The target is a bacterial protein containing a domain of the ribosomal protein eL8/eL30/eS12/Gadd45 family.

Target sequence: MKTEKVKSLLHLAQKGRMLEVGKTAVLILIKRKKAALVIVALDSSEKLKREVELECRRFSIPLYLFGSKDQLGEILGRDEVAVIAVSNKNLASELKKYLL

Starting binder, a helical miniprotein of 82 residues: DSEEAEERFRRAVQLAFAVIGRYRREPRSGSSDESIRRFLIRLQRILRDLAENFLDDPDMAEDYEVLMKMLESVLEELEEAQ

Computed backbone of the complex, before any changes:
């Protein structure tokens, strides 16, 4: 049930063009102060996790570990996805309810 | 048909997030709140009419339900400000 809510909210973010996928795009969104929430797959490399965590801490962006690279890829209609960012604050607030 | 309904749904999603973003950015005022309220009510009506074309797809039905709940949440906030 909670996974289904996260799936639907990520679909909505994608449909609304409020989702950035991949390390480069996510770091740009964070540095431009436009990221509302960041999700990192649990099986992402430790190097990726550290780099994204550092930038999220610098800009006070909430970061959550959720799912696997395969799961995030499947949700978004892509191959493996290690990191994503949501730019809409209202959608991010709803997502937080299910990511704890 | 279902392809047309899906595209209309995608556009409705884009409009929903644009209006919600406008609501969050603009200072609260009677005229701004009323404009946003009317648009959200109309958008919910459009989404309900579209739902007849896609609710036997469980992924689309779940996305619809989540979006409608988000719009209802904003409408409730607009009512609480009175």
């Amino acid at each position: 049930m909670k996974t289904e809510k996260v799936k639907s909210l990520l679909h909505l973010a994608q449909k609304g063009r409020m989702l950035e996928v991949g390390k480069t795009a996510v770091l740009i969104l964070i540095k431009r102060k436009k990221a509302a929430l960041v999700i990192v797959a649990l099986d992402s490399s430790e190097k990726l996790k550290r780099e994204v965590e550092l930038e999220c801490r610098r800009f006070s962006i909430p970061l959550y570990l959720f799912g696997s690279k395969d799961q995030l890829g499947e949700i978004l209609g892509r191959d493996e996805v290690a990191v994503i960012a949501v730019s809409n604050k209202n959608l991010a607030s709803e997502l937080k309810k299910y990511l704890l | 048909d279902s392809e047309e309904a899906e595209e209309r749904f995608r556009r409705a999603v884009q409009l929903a997030f644009a209006v919600i973003g406008r609501y969050r950015r603009e200072p609260r005022s009677g005229s701004s709140d009323e404009s946003i309220r009317r648009f959200l009510i109309r958008l919910q009506r459009i989404l309900r009419d579209l739902a007849e074309n896609f609710l036997d797809d469980p992924d689309m039905a779940e996305d619809y339900e989540v979006l409608m709940k988000m719009l209802e949440s904003v409408l409730e906030e607009l009512e609480e400000a009175q």

The site comprises the target's helical residues K5, S8, L9, H11, L12, K15, G16, N90, L91, E94 and K97, together with R17, M18 and N88 in loops. The binder faces it with helices 1 and 3. All structures and binding effects described here are computed, and none has been tested experimentally. Each variant is compared with the reference, the best design so far, beginning with the starting binder.

## Variant 1: V66->Y

Binder V66, in helix 3, packs against target S8. Introduce V66->Y and the result is a large improvement in predicted binding. The tyrosine reaches target L9 and L12 as well as S8, probably covering hydrophobic surface that valine leaves open. Binder F17 also gains contacts with target L9 and E94, and binder D59 forms a salt bridge with target K15. This variant becomes the reference.

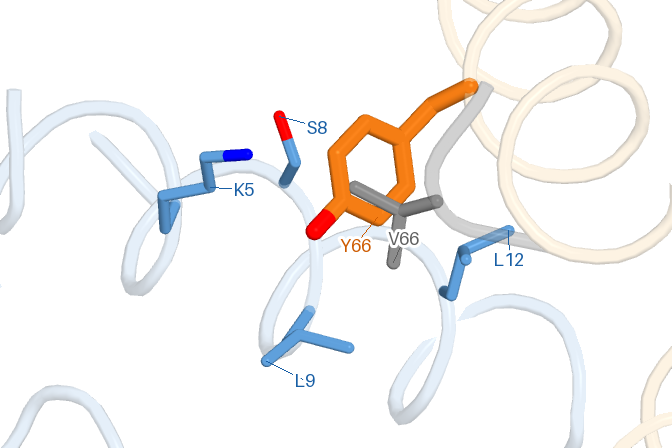
V66->Y beside target K5, S8, L9 and L12, with the old side chain gray, the new one orange and target residues blue. Here and below, any dashes link polar atoms that lie close in one sampled model; the discussion ignores those that don't recur across predictions.

## Variant 2: S73->D

Binder S73, further along helix 3, has no stable contact with the target. The S73->D substitution leaves predicted affinity about the same. Aspartate finds no partner either, and the reference keeps serine.

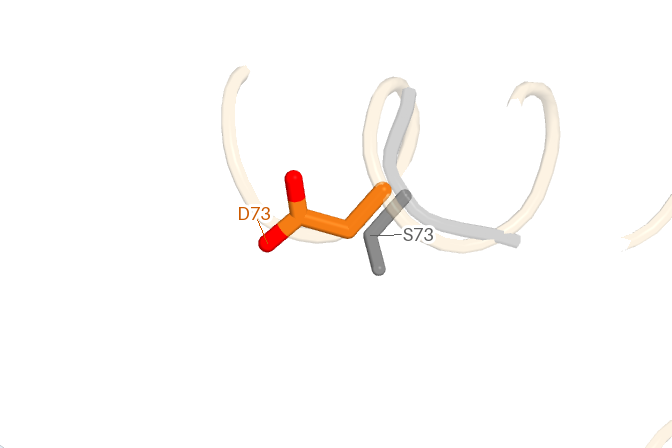
S73->D, with no target residue close enough to show.

## Variant 3: R10->E + F17->L + D63->W

In binder helix 1, R10 touches target K15, G16 and R17, while F17 contacts L9, L12, N90, L91 and E94. Binder D63, in helix 3, hydrogen-bonds to target H11, touches L12 and pairs with K15. Relative to the reference, predicted binding deteriorates sharply, and no reliable bound arrangement emerges. Shrinking the aromatic ring or replacing the carboxylate with a bulky indole could be responsible, but the three effects cannot be separated.

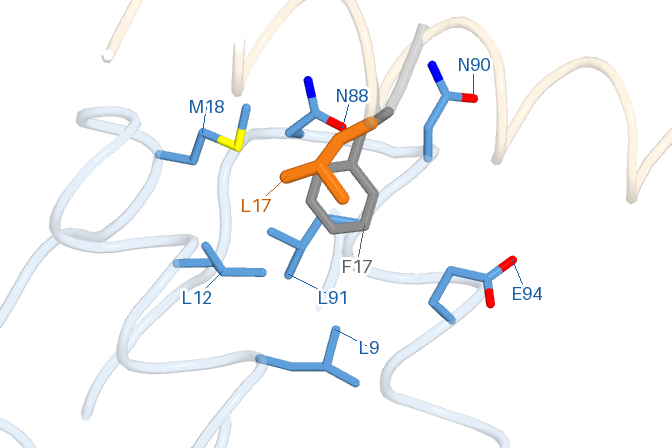
F17->L, laid onto the reference pose, near target L9, L12, M18, N88, N90, L91 and E94.

## Variant 4: R10->N

Binder R10 lies along target K15, G16 and R17, close to the positive charge of R17. For the binder carrying R10->N, association is predicted to be strongly disfavored. Asparagine touches only K15, hydrogen-bonding to its backbone, and binder F9 loses target L12. Side-chain reach may matter more here than relief of charge repulsion.

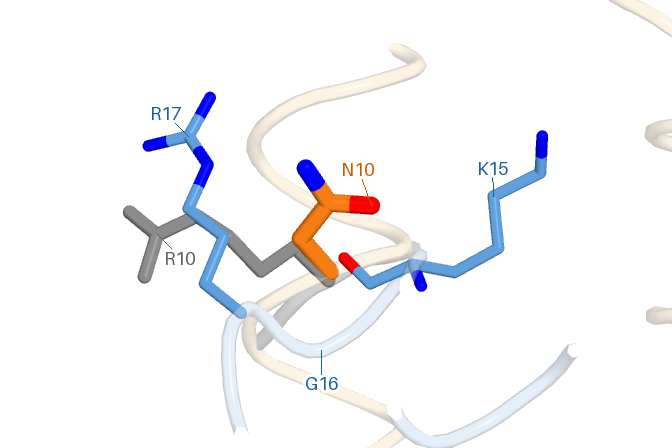
R10->N beside target K15, G16 and R17.

## Variant 5: E7->Q + V13->I + D59->V

Binder E7 has no lasting target contact, V13 packs against target L12 and G16, and D59 pairs with target K15. Introduce all three substitutions and predicted binding hardly shifts. Q7 stays clear of the target and I13 adds contact with K15, but V59 only grazes that lysine. Binder F9 loses L12, and binder R10 loses K15. Gains and losses may cancel, and the reference stands.

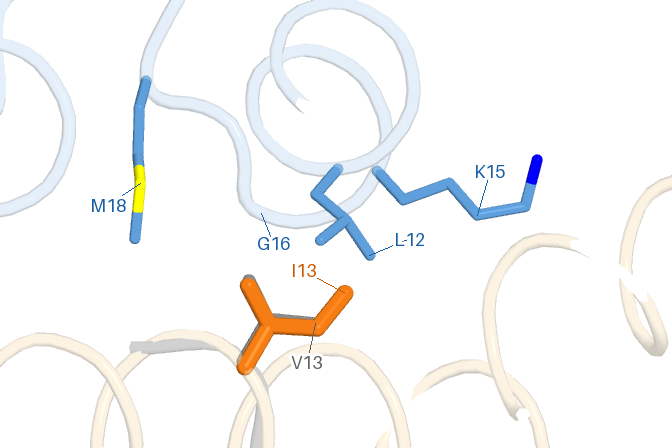
V13->I beside target L12, K15, G16 and M18.

## Variant 6: G21->V

Binder G21, in helix 1, just brushes target N90. The G21->V substitution severely compromises predicted affinity, leaving the binder's placement uncertain. The helix probably passes too close to the target here to admit a branched side chain.

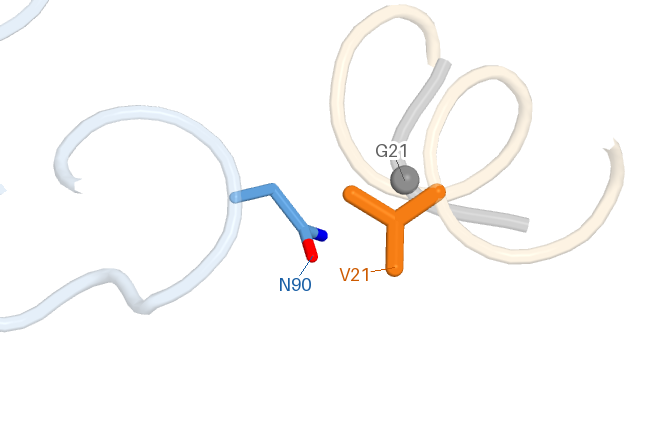
G21->V beside target N90.

## Variant 7: V13->I + F17->V + A18->N

Binder V13 contacts target L12 and G16, binder F17 spans the patch around target L9, L12 and L91, and binder A18 grazes target N90. Against the reference, predicted binding falls steeply, with no dependable model of the complex. Valine may underfill the space of the phenyl ring, or asparagine may crowd N90; neither is tested alone.

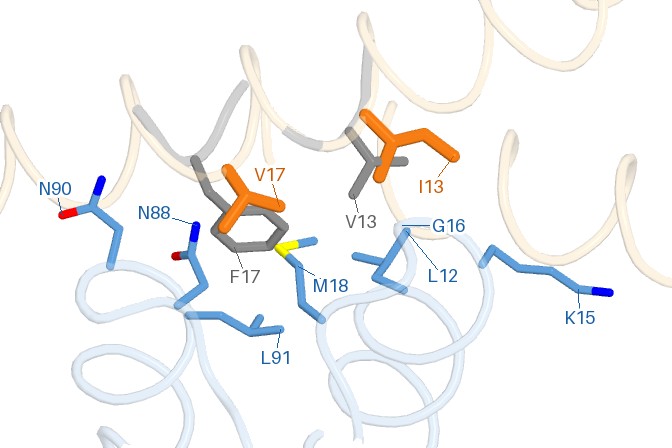
F17->V and V13->I near target L12, K15, G16, M18, N88, N90 and L91.

## Variant 8: G21->L

Binder G21 makes only glancing contact with target N90. With G21->L, modeled association is far less favorable than for the reference, and the binder has no well-defined position. Leucine lacks valine's branching next to the backbone yet fares similarly, which points to bulk as the problem.

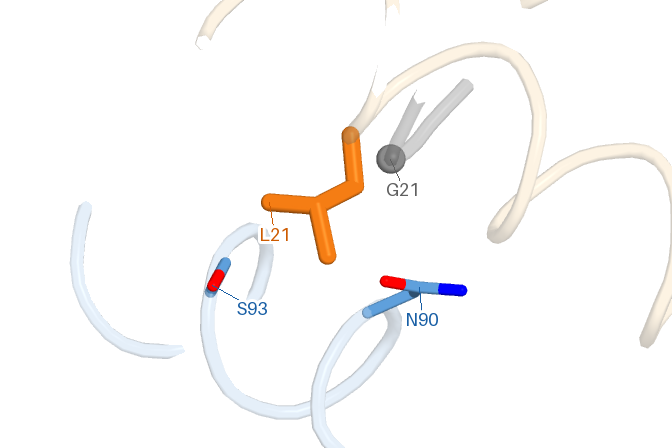
G21->L beside target N90 and S93.

## Variant 9: L67->F

Binder L67, in helix 3, rests against target L12. Introduce L67->F and a large decline in predicted binding follows, without a convincing complex. Both residues are hydrophobic, so shape is the likelier cause: a rigid ring may not fit where binder V13, F17 and Y66 already surround L12.

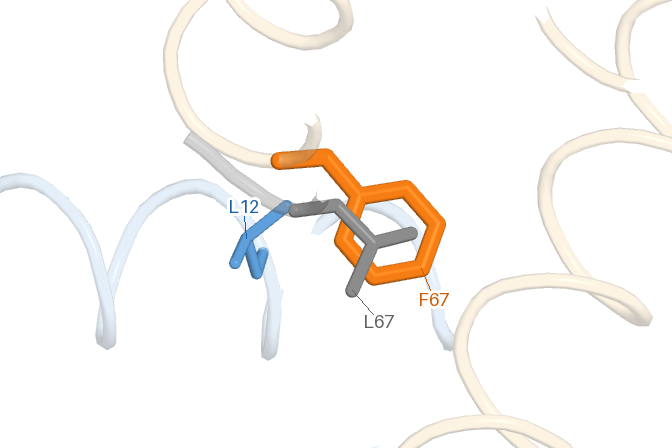
L67->F beside target L12.

## Variant 10: F9->M + F17->L + R24->K

In binder helix 1, F9 touches target L12 and K15, F17 covers the patch around L9, L12 and L91, and R24 pairs with E94 near K97. These substitutions greatly compromise predicted affinity, and no trustworthy pose results. All three variants that replace F17 behave this way, suggesting that its ring matters, although each carries other changes.

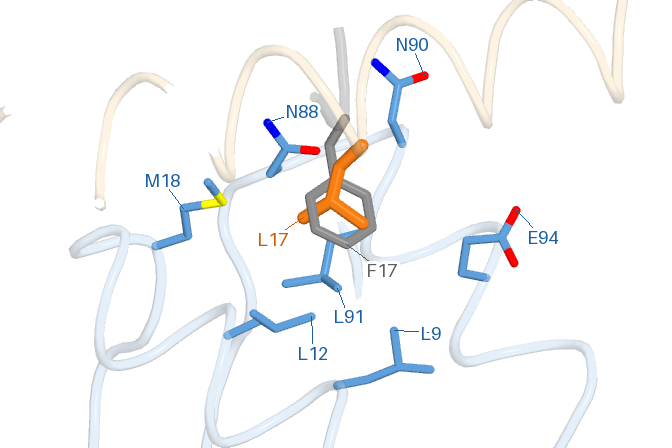
F17->L near target L9, L12, M18, N88, N90, L91 and E94.

## Variant 11: V13->I

Binder V13, in helix 1, packs against target L12 and G16. Relative to the reference, V13->I improves predicted binding. Isoleucine keeps both contacts and adds K15, although binder F9 loses L12 and binder R10 loses K15. The extra carbon probably fills the interface more snugly, a benefit apparently offset in variant 5 by the accompanying substitutions. This variant becomes the reference.

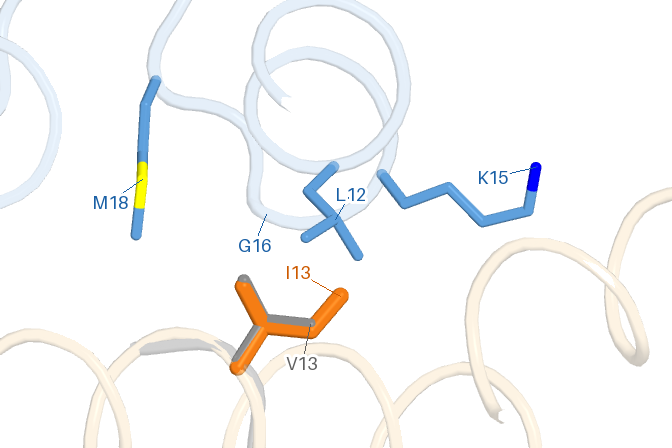
V13->I beside target L12, K15, G16 and M18.

## Variant 12: R24->Q + E62->L + D63->T

Binder R24 forms a salt bridge with target E94, and binder E62 has no stable target contact. Binder D63 engages target H11, L12 and K15. For the binder carrying these substitutions, predicted association is disfavored. Q24 hydrogen-bonds to E94, T63 hydrogen-bonds to H11 and touches K15, and binder L62 and Y66 pick up H11. However, two salt bridges disappear, binder F9 and M60 lose K15, and binder D59 loses its hydrogen bond to H11. The new packing seems insufficient to compensate.

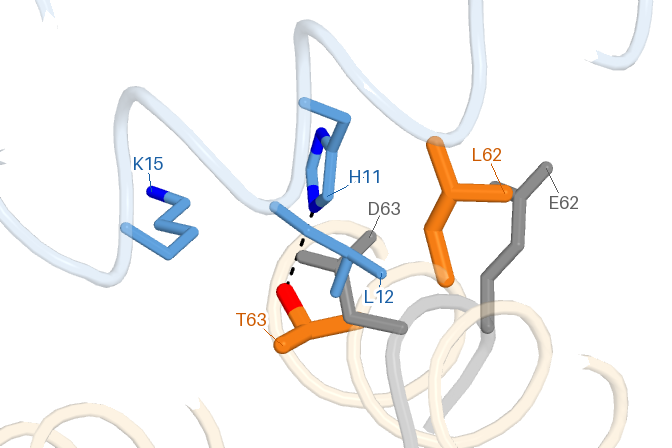
D63->T and E62->L beside target H11, L12 and K15.

## Variant 13: R10->D

Binder R10 now touches target G16 and the like-charged R17. Introduce R10->D and predicted binding drops sharply, with no reliable placement of the binder. A negative charge might seem suited to R17, but aspartate, like asparagine, is short and a poorer helix former than arginine. Either property could explain the loss.

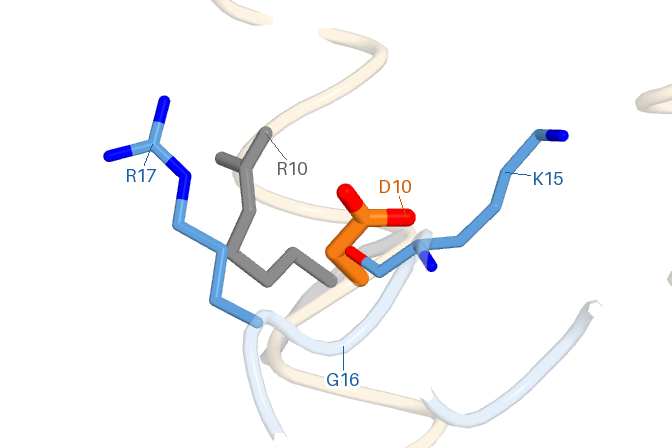
R10->D, laid onto the reference pose, near target K15, G16 and R17.

## Variant 14: M70->Q

Binder M70, in helix 3, packs against target L9 and E94. The M70->Q substitution greatly weakens predicted affinity and leaves the bound geometry unresolved. Glutamine is similar in length, so the likely cost is placing a polar amide against L9, where methionine offers a nonpolar surface.

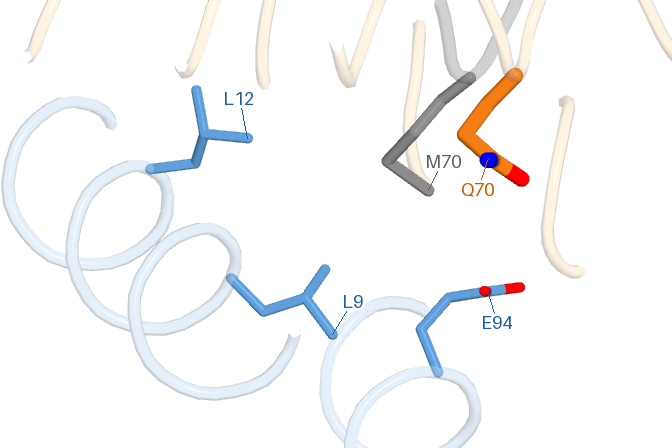
M70->Q beside target L9, L12 and E94.

## Variant 15: R10->E + V19->L + F39->A

Binder R10 contacts target G16 and R17. Binder V19, in helix 1, and F39, in helix 2, make no steady target contact. Compared with the reference, predicted binding improves. E10 touches K15, G16 and R17 and forms a salt bridge with R17, while binder D59 loses its hydrogen bond to target H11. L19 and A39 remain off the interface. The charge pair is chemically attractive, but this comparison cannot assign it the credit. All three substitutions enter the reference.

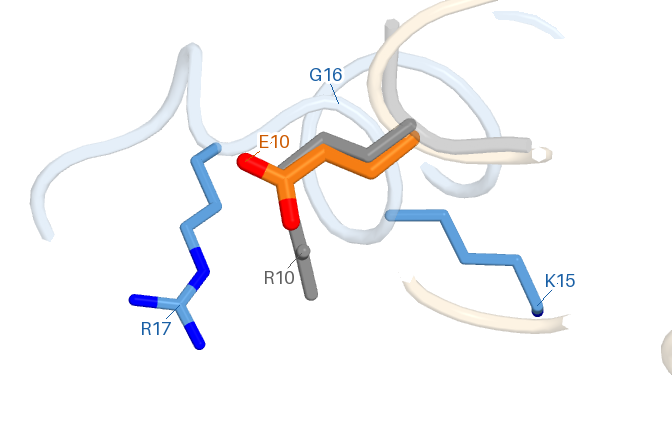
R10->E beside target K15, G16 and R17.

## Variant 16: E10->R

Binder E10 pairs with target R17 and packs along K15 and G16. For the binder carrying E10->R, predicted association is about on par with the reference, which keeps glutamate. Arginine retains G16 and R17 but restores the like-charge encounter. The salt bridge thus appears dispensable, and the preceding gain probably involves V19->L, F39->A or both. Target contacts do not explain that gain; altered packing within the binder might.

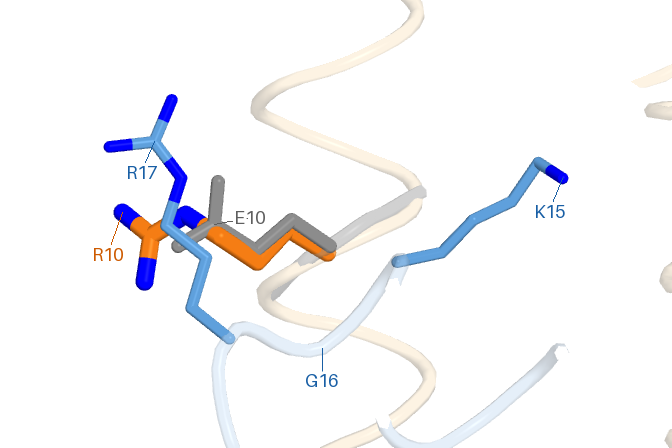
E10->R beside target K15, G16 and R17.

## Variant 17: I20->L

Binder I20, in helix 1, packs against target E94. Introduce I20->L and predicted binding declines. Leucine still touches E94, but binder F17 loses that residue, binder M70 loses target L9, and binder D59 loses its salt bridge with target K15. Moving the side-chain branch may subtly shift how the helices sit.

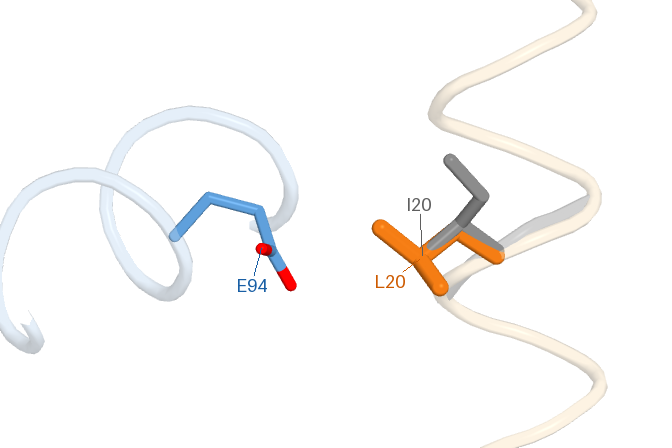
I20->L beside target E94.

## Variant 18: S73->D

Binder S73 still has no persistent target contact. In this background, S73->D again spares predicted affinity. Aspartate remains out of reach of the target, which probably explains the indifference, and serine is retained.

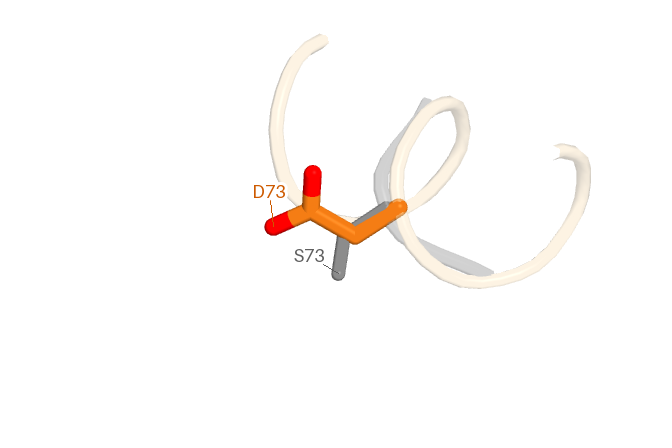
S73->D, with no target residue near enough to draw.

## Variant 19: R24->Q + S29->D + D63->T

Binder R24 and D63 form salt bridges with target E94 and K15, respectively, while S29 lies in a binder loop without stable target contact. Relative to the reference, predicted binding deteriorates greatly. Q24 hydrogen-bonds to E94, T63 hydrogen-bonds to H11 and touches L12, and D29 finds no partner. Binder D59 also loses its pairing with K15, and binder M70 loses target L9. As in variant 12, lost charge pairs are a plausible cause, though no substitution is isolated.

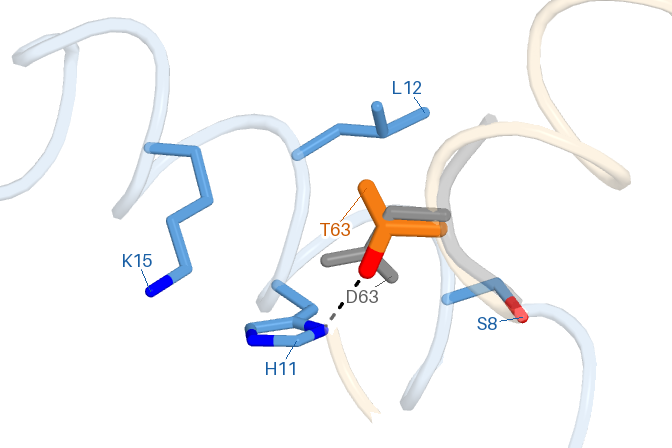
D63->T beside target S8, H11, L12 and K15.

## What the target favors

The best design is variant 15, which carries R10->E + V13->I + V19->L + F39->A + V66->Y. It has a confidently modeled interface and is predicted to bind far better than the starting binder.

Final sequence: DSEEAEERFERAIQLAFALIGRYRREPRSGSSDESIRRALIRLQRILRDLAENFLDDPDMAEDYEYLMKMLESVLEELEEAQ

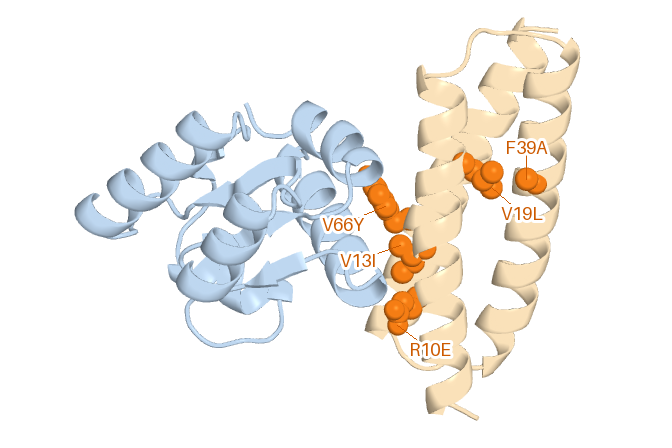
The final complex, with the target pale blue, the binder pale orange and side chains that differ from the start as orange spheres.

The predictions favor close-fitting, largely nonpolar coverage of target L9, L12 and L91. On the binder, tyrosine at 66 and isoleucine at 13 each help on their own. Isoleucine at 20, leucine at 67 and methionine at 70 outperform the alternatives tried, and phenylalanine at 17 appears important, though it is never changed alone.

Around this center, the models favor keeping binder D63 against target H11 and K15, and binder R24 against target E94, on the evidence of combined substitutions. Binder position 10 accepts long arginine or glutamate beside target R17, and position 73 accepts serine or aspartate. Away from the interface, L19 and A39 are worth keeping together.

The predictions argue against bulk at binder position 21, where glycine passes target N90, and against short polar residues at 10, an aromatic ring at 67 or a polar amide at 70.